# A nanobody against a bacterial UPF0033 domain-containing protein

The target is a UPF0033 domain-containing protein from Bacteria.

Target sequence: MNEETKSGEVVDARGMYCPGPLMELIKTIQLKPVGTVLSVLSTDEGSVKDIPAWIQKVGQVHVGTEKKDGYWDVTVKKVK

Starting nanobody, numbered sequentially along the chain: QVQLQESGGGLVQAGGSLRLSCAASGNISNAVLIGWYRQAPGKEREFVAGIISEPFDTYADSVKGRFTISRDNAKNTVYLQMNSLKPEDTAVYYCAVIGESVSYTGGYLAYWGQGTQVTVSS

Backbone model:
Amino acid sequence: MNEETKSGEVVDARGMYCPGPLMELIKTIQLKPVGTVLSVLSTDEGSVKDIPAWIQKVGQVHVGTEKKDGYWDVTVKKVK
Amino acid sequence: QVQLQESGGGLVQAGGSLRLSCAASGNISNAVLIGWYRQAPGKEREFVAGIISEPFDTYADSVKGRFTISRDNAKNTVYLQMNSLKPEDTAVYYCAVIGESVSYTGGYLAYWGQGTQVTVSS
Repeated sequence: MNEETKSGEVVDARGMYCPGPLMELIKTIQLKPVGTVLSVLSTDEGSVKDIPAWIQKVGQVHVGTEKKDGYWDVTVKKVK
Repeated sequence: QVQLQESGGGLVQAGGSLRLSCAASGNISNAVLIGWYRQAPGKEREFVAGIISEPFDTYADSVKGRFTISRDNAKNTVYLQMNSLKPEDTAVYYCAVIGESVSYTGGYLAYWGQGTQVTVSS
């Protein structure tokens, strides 16, 4: 239904090293319409800090970061 | 077509500093990342530092606080200031420009310099 559970699009960057996960986010978010919610999956610890910092710098919304089993899920909402 | 030429490598004692330069020719205005990678013997090439297109500097964890990337757009040149060098920083350092996707399912077009050797003695 539309209860707004995590149903957005996924950018699977697990296995990539810095700056790979961030670069995949940048490429993908440019192609999506405003309002899109993206989850970036990463096993790279540096990216867990770089991705939210980049999101804030470019004026998008960092929805949250969740540690999963063996990777991080960083969620961003495109607002502009 | 992009051509990259690194300079500034050399031999330095641990704790020392070096500044690498990368002169670019050609159009790099559409690059997603302009930066530095390095490769030690027997190891894979690894990321060191980069400037992402929305000016955003990013660094490998192993060099944070010791290395600083910068660029001079008027000179089409990227610099890597390396301080507090350690023997594990010994590698060939490559300048890289990583551009937009190519036609092959979204792969990146990358341009590389010939590399400059950095050797840090203990």

All structures and binding outcomes here are computed predictions, and none comes from an assay.

## The aromatic side chains of CDR2 and CDR3

For the candidate carrying F56L and V102Y, binding probably deteriorates sharply from the starting design. The binder's Phe56, in CDR2, lies against the target's Leu22, Asp50, Ala53 and Trp54, while Val102 in CDR3 makes no lasting contact. Losing the ring is a plausible cause, but the variant cannot be docked reliably and the swaps cannot be separated.

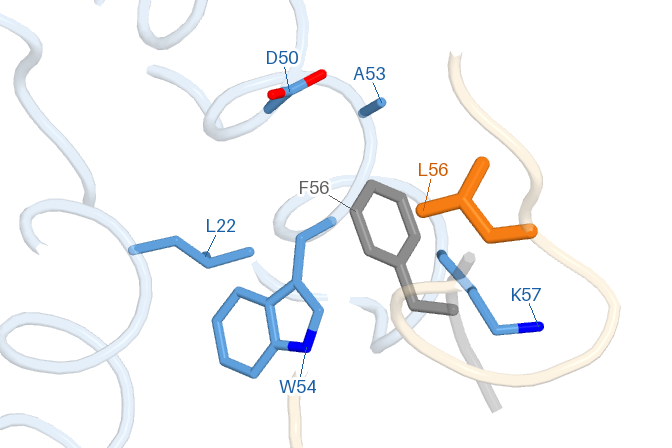
F56L beside target Leu22, Asp50, Ala53 and Trp54, with the old side chain gray, the new one orange and target residues blue. Throughout, dashed lines are the polar contacts of just the one model drawn; the text counts only contacts that most of the models share.

Looking at V32D with Y108L, the predicted verdict is strongly unfavorable. Val32 in CDR1 rests on the target's Met23. Tyr108 in CDR3 covers Met23 and Lys27, and hydrogen-bonds to Glu24 and the Met23 backbone. No trustworthy pose emerges, though aspartate would put charge on a greasy surface and leucine has no hydroxyl to offer.

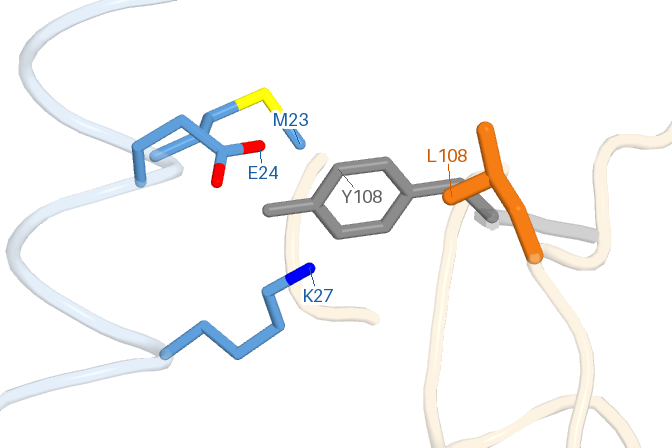
Y108L laid onto the earlier pose, near target Met23, Glu24 and Lys27.

## The edge around Lys27 and Gln30

Next come S53R and E100L, and predicted affinity improves greatly. Neither Ser53 in CDR2 nor Glu100 in CDR3 had a steady partner. Now Arg53 grazes the target's Gln30 and Trp54, Leu100 leans on Lys27, and Tyr108 adds packing and a backbone hydrogen bond with Glu24. Leucine may suit the hydrocarbon stem of the lysine, though either swap could drive the gain. Both are kept, making this the current lead.

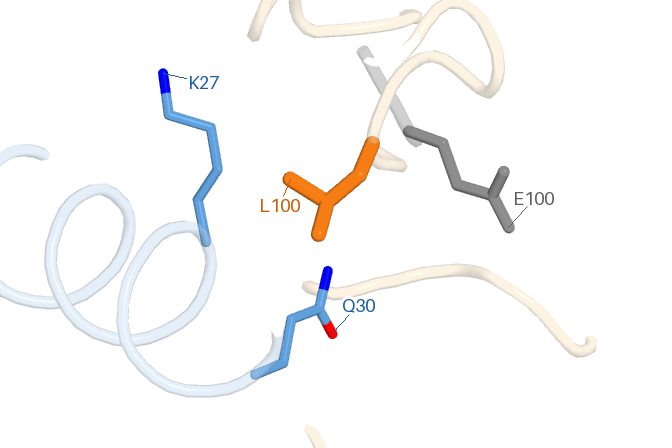
E100L with target Lys27 and Gln30.

## The surfaces around Met23 and Trp54

With F56L and Y108E, binding probably falls far below the current lead. Leu56 holds only the target's Trp54. Glu108 forms a salt bridge with Lys27 but gives up the tyrosine's hold on Met23 and Glu24, and the binder's Gly106 loses its backbone hydrogen bond to Lys27. An ion pair apparently cannot make up for both rings.

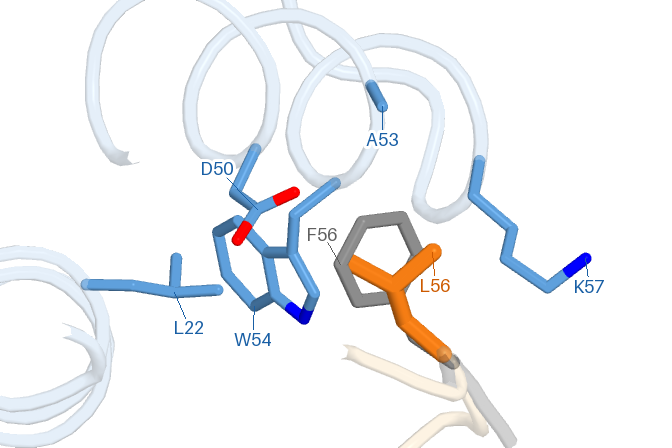
F56L among target Leu22, Asp50, Ala53, Trp54 and Lys57.

For L33V, T58S and Y108D, the computed verdict is again strongly unfavorable. In CDR1, the shorter Val33 keeps the target's Met23 but no longer reaches Pro19. In CDR2, Ser58 preserves the threonine's hydrogen bond to Asp50. Asp108 pairs with Lys27 but sits close to Glu24, so repulsion may compound the lost packing.

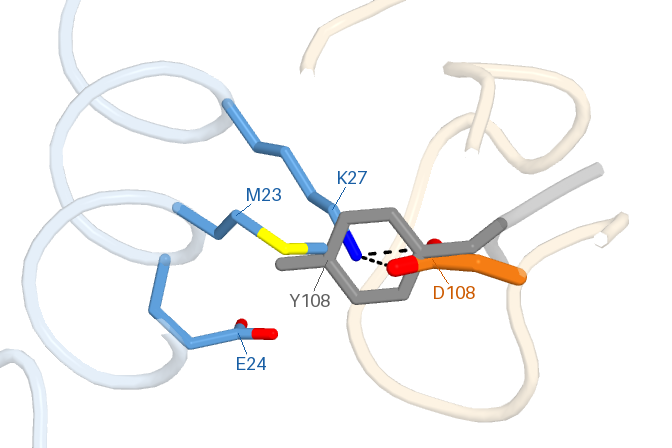
Y108D beside target Met23, Glu24 and Lys27.

V32P and I98D come next, and modelled affinity worsens greatly. In the current lead, Val32 covers the target's Met23 and Ile26, and Ile98 in CDR3 also presses on Met23. Pro32 only brushes the methionine, Asp98 finds no partner, and Tyr108 loses its bond to the Met23 backbone. The binder's Ile52 settles onto this patch, but seemingly cannot replace what is lost.

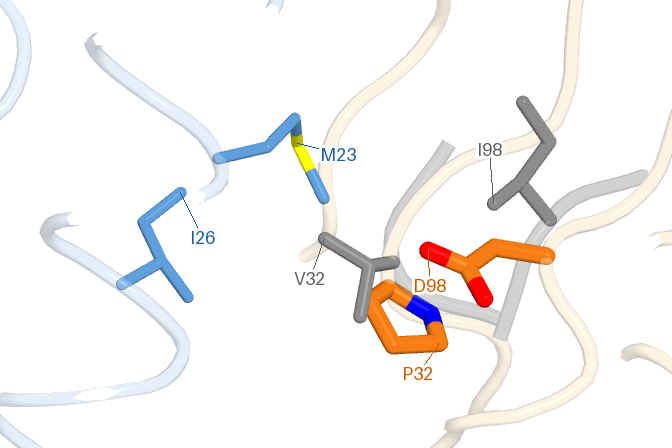
V32P and I98D around target Met23 and Ile26.

For the V32K and F56D variant, binding probably deteriorates severely. Charges replace both the valine on the target's Met23 and Ile26 and the ring on Leu22 and Trp54. The model finds no convincing pose, but burying charge is generally costly, and Asp56 would also lie near the target's Asp50.

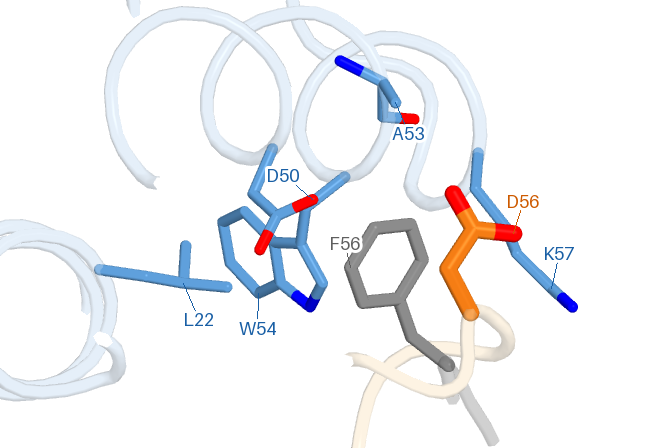
F56D laid onto the earlier pose, near target Leu22, Asp50, Ala53 and Trp54.

## CDR2 along the Asp50 to Val58 helix

Looking at P55K with Y59G, the predicted verdict is unfavorable. The binder's Pro55 makes a backbone hydrogen bond to the target's Lys57, which Lys55 merely skims. Position 59 hardly meets Cys18 as either tyrosine or glycine. Phe56 picks up Lys57, so the drop may reflect the lost bond, neighboring positive charges or a floppier CDR2.

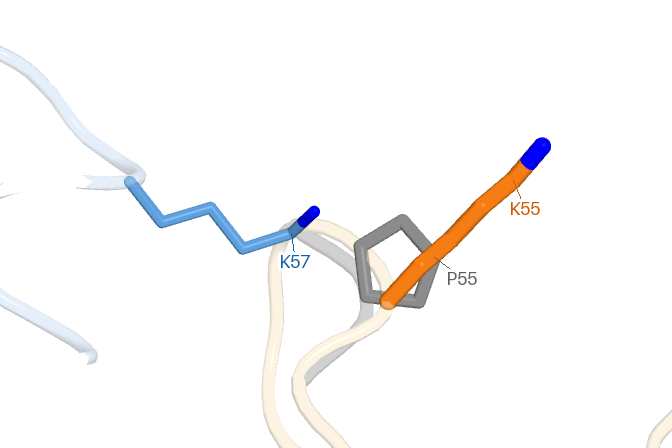
P55K beside target Lys57.

With F56I, T58L and Y108D, expected affinity drops a long way. Ile56 keeps the target's Ala53 and Trp54 but lets go of Leu22 and Asp50. Leu58 trades the hydrogen bond to Asp50 for packing on Cys18, Pro19 and Asp50. Asp108 again pairs with Lys27 while crowding Glu24, and Gly106 loses its bond. With both aromatics gone, the leucine's own worth is hidden.

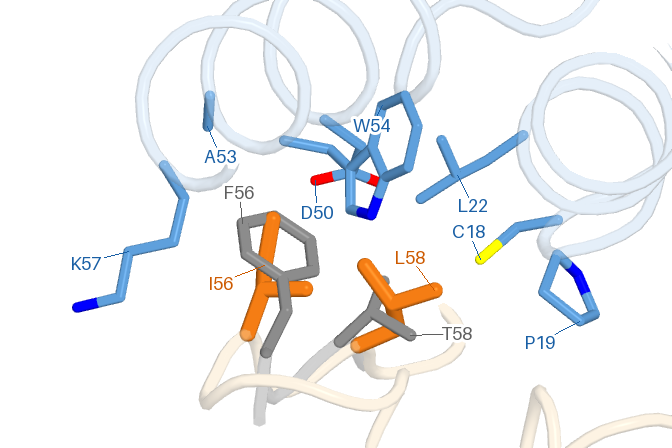
F56I and T58L with target Cys18, Pro19, Leu22, Asp50, Ala53 and Trp54.

## CDR1 and CDR3 along the Met23 helix

For the V32N and G106S candidate, binding probably weakens greatly. Asn32 retains only a glancing touch on the target's Met23, and Ser106 lacks the glycine's backbone bond to Lys27. Leu100 also comes off Lys27, and Tyr108 loosens its hold on Glu24. CDR3 may need a backbone shape that glycine adopts easily, although the polar residue at 32 could matter as much.

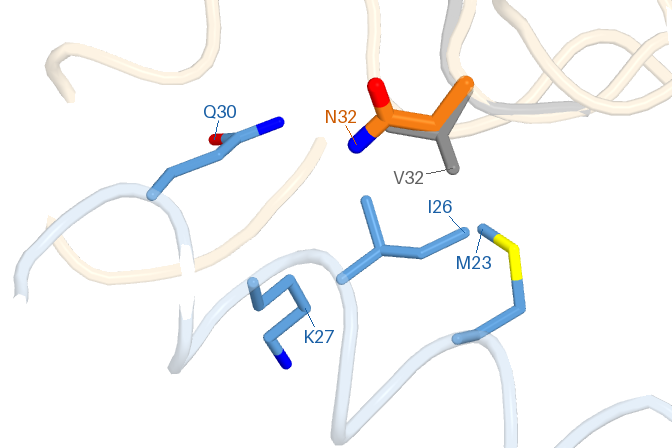
V32N near target Met23, Ile26, Lys27 and Gln30.

On P55Q with Y108K, the computed verdict is unfavorable. Gln55 only grazes the target's Lys57, without the backbone bond. Lys108 makes no lasting contact where tyrosine engaged Met23 and Glu24, and Gly106 again releases Lys27. A flexible cation seems a poor substitute for the ring, even with an acidic target residue nearby.

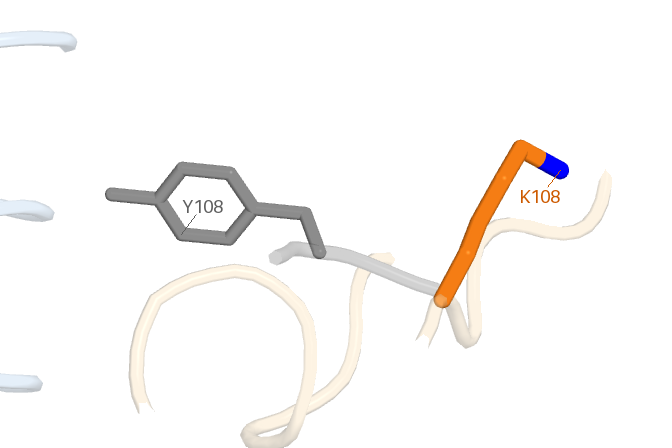
Y108K, with the old binder laid onto the new pose and no target residue close enough to draw.

## CDR2 and its CDR3 neighbors

P55Y, F56Y and G106S follow, and predicted affinity worsens sharply. These positions supply backbone bonds to the target's Lys57 and Lys27 and the ring against Trp54. An added hydroxyl at 56 may fit badly, but without a credible pose the contacts cannot tell us which swap hurts.

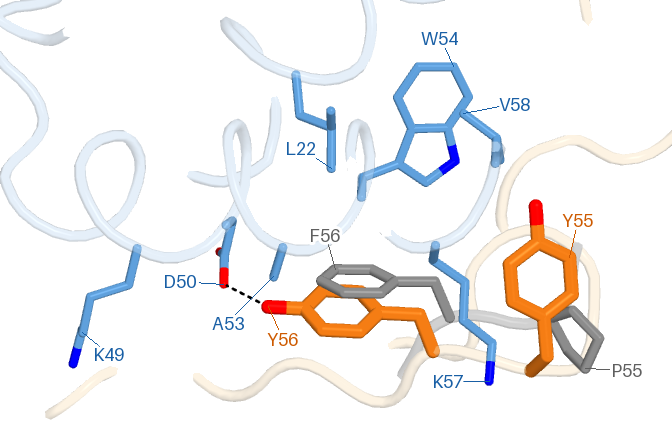
F56Y and P55Y near target Leu22, Asp50, Ala53, Trp54, Lys57 and Val58.

For the E54Y, T58G and L100V variant, binding probably deteriorates markedly. In the current lead, Glu54 rests on the target's Val58, Thr58 bonds to Asp50 and Leu100 lies on Lys27. The variant has no dependable pose. Extra bulk at 54 and trimmed side chains at 58 and 100 are all possible causes.

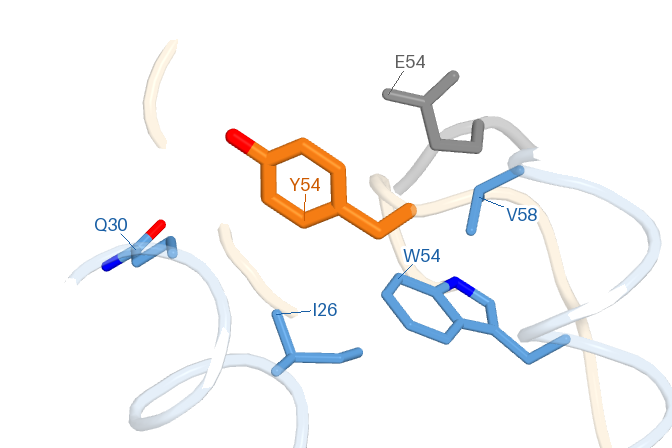
E54Y laid onto the earlier pose, near target Ile26, Gln30, Trp54 and Val58.

Looking at Y59W with I98Q, the predicted verdict is strongly unfavorable. Tyr59 sits at the fringe by the target's Cys18, while Ile98 packs on Met23. Here too the placement is unreliable. A polar amide probably suits the methionine poorly, echoing I98D, though the larger ring at 59 may contribute.

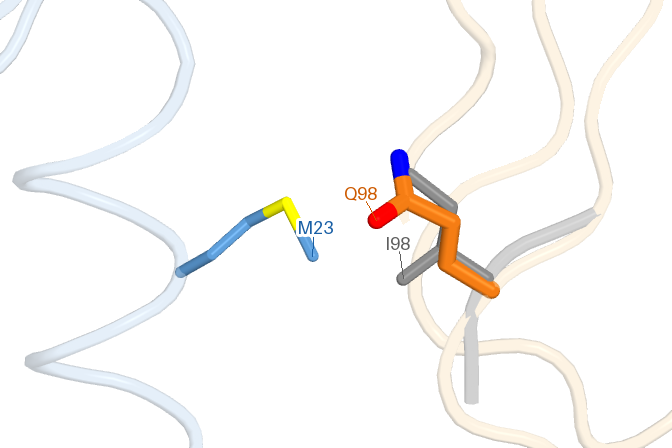
I98Q laid onto the earlier pose, beside target Met23.

With P55D, T58V and Y104R, modelled affinity improves. Asp55 only skims the target's Lys57, without the proline's backbone bond. Val58 gives up the hydrogen bond to Asp50 and lightly touches Pro19, Leu22 and Asp50. Position 104 in CDR3 has no steady partner before or after. Tyr108 gains packing and a backbone bond at Lys27 while losing its bond to the Glu24 backbone, and Glu54 and Leu100 lose their packing.

These contacts do not readily explain the gain. Charge complementarity with Lys57 may help, since lysine, glutamine and tyrosine at 55 all appeared in weaker candidates, but no swap is isolated. All three pass into the current lead.

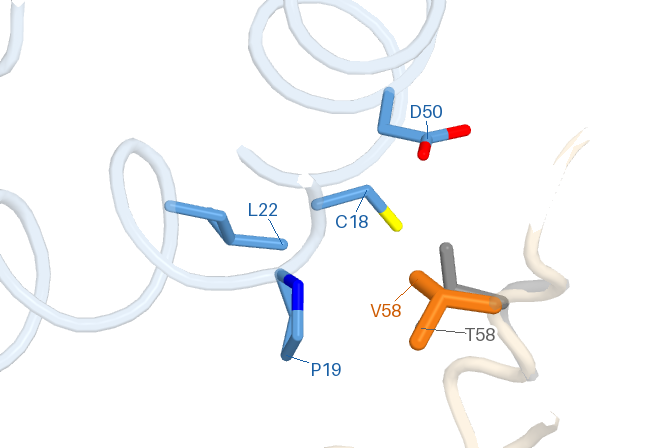
T58V with target Cys18, Pro19, Leu22 and Asp50.

For the E54P and V102Y candidate, binding probably improves. Pro54 packs on the target's Val58, which Glu54 had come to touch only lightly, and may stiffen CDR2. Tyr102, unlike the valine, reaches the target, lying along Lys27 and hydrogen-bonding to Gln30. Ile52 gains Leu22, and Arg53 makes a backbone bond with Trp54. Both swaps are kept. V102Y also appeared in the first candidate, which suggests that its trouble came from F56L or the different background.

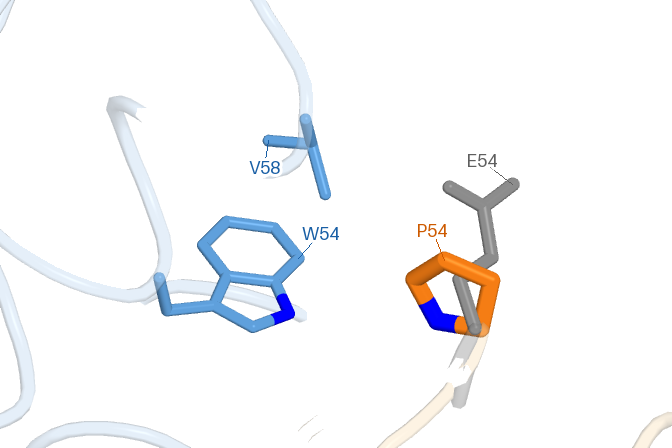
E54P beside target Trp54 and Val58.

## The assembled interface

This last candidate is the best of the run, carrying S53R, E54P, P55D, T58V, E100L, V102Y and Y104R. It is predicted to bind far better than the starting design, with a confidently modelled interface.

Final sequence: QVQLQESGGGLVQAGGSLRLSCAASGNISNAVLIGWYRQAPGKEREFVAGIIRPDFDVYADSVKGRFTISRDNAKNTVYLQMNSLKPEDTAVYYCAVIGLSYSRTGGYLAYWGQGTQVTVSS

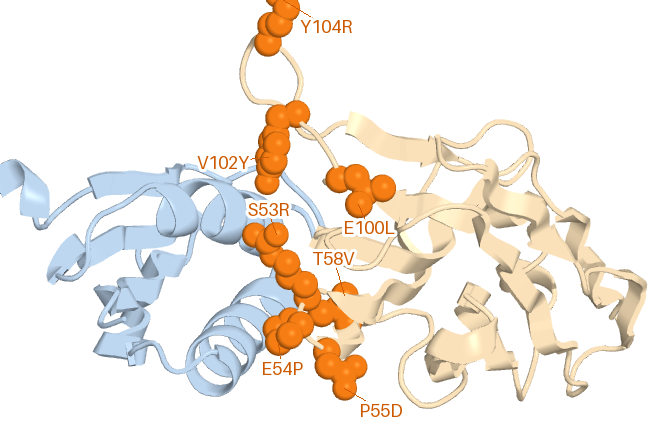
The final complex, with the target pale blue, the binder pale orange and side chains that differ from the start as orange spheres.

## What this target wants from a binder

The predictions favor nonpolar cover for the target's helical face, with hydrogen bonds around it. Met23 is enclosed by the binder's Val32, Leu33, Ile98 and Tyr108, with Val32 also reaching Ile26. Phe56 spans Leu22, Asp50, Ala53, Trp54 and Lys57. Ile52 adds to the cover on Leu22, and framework Phe47 rests on the Cys18 and Pro19 loop.

At Lys27, the models favor tyrosines at 102 and 108 that combine packing with hydrogen bonding, along with the backbone bond from Gly106. In CDR2 they favor Arg53 bonding to Gln30, a compact Pro54 on the target's Val58, and Asp55, whose backbone bonds to Lys57 in the final model. The binder's Val58, Leu100 and Arg104 arrived in improved candidates but make no firm final contact, so their value is less certain.

The predictions argue against polar or charged residues at 32 and 98, proline at 32, serine at 106, and replacing Phe56 or Tyr108, even for a salt bridge to Lys27. Every swap was made in company, so these preferences rest on recurring patterns. The predicted gains all leave that core intact and change the loop positions around it.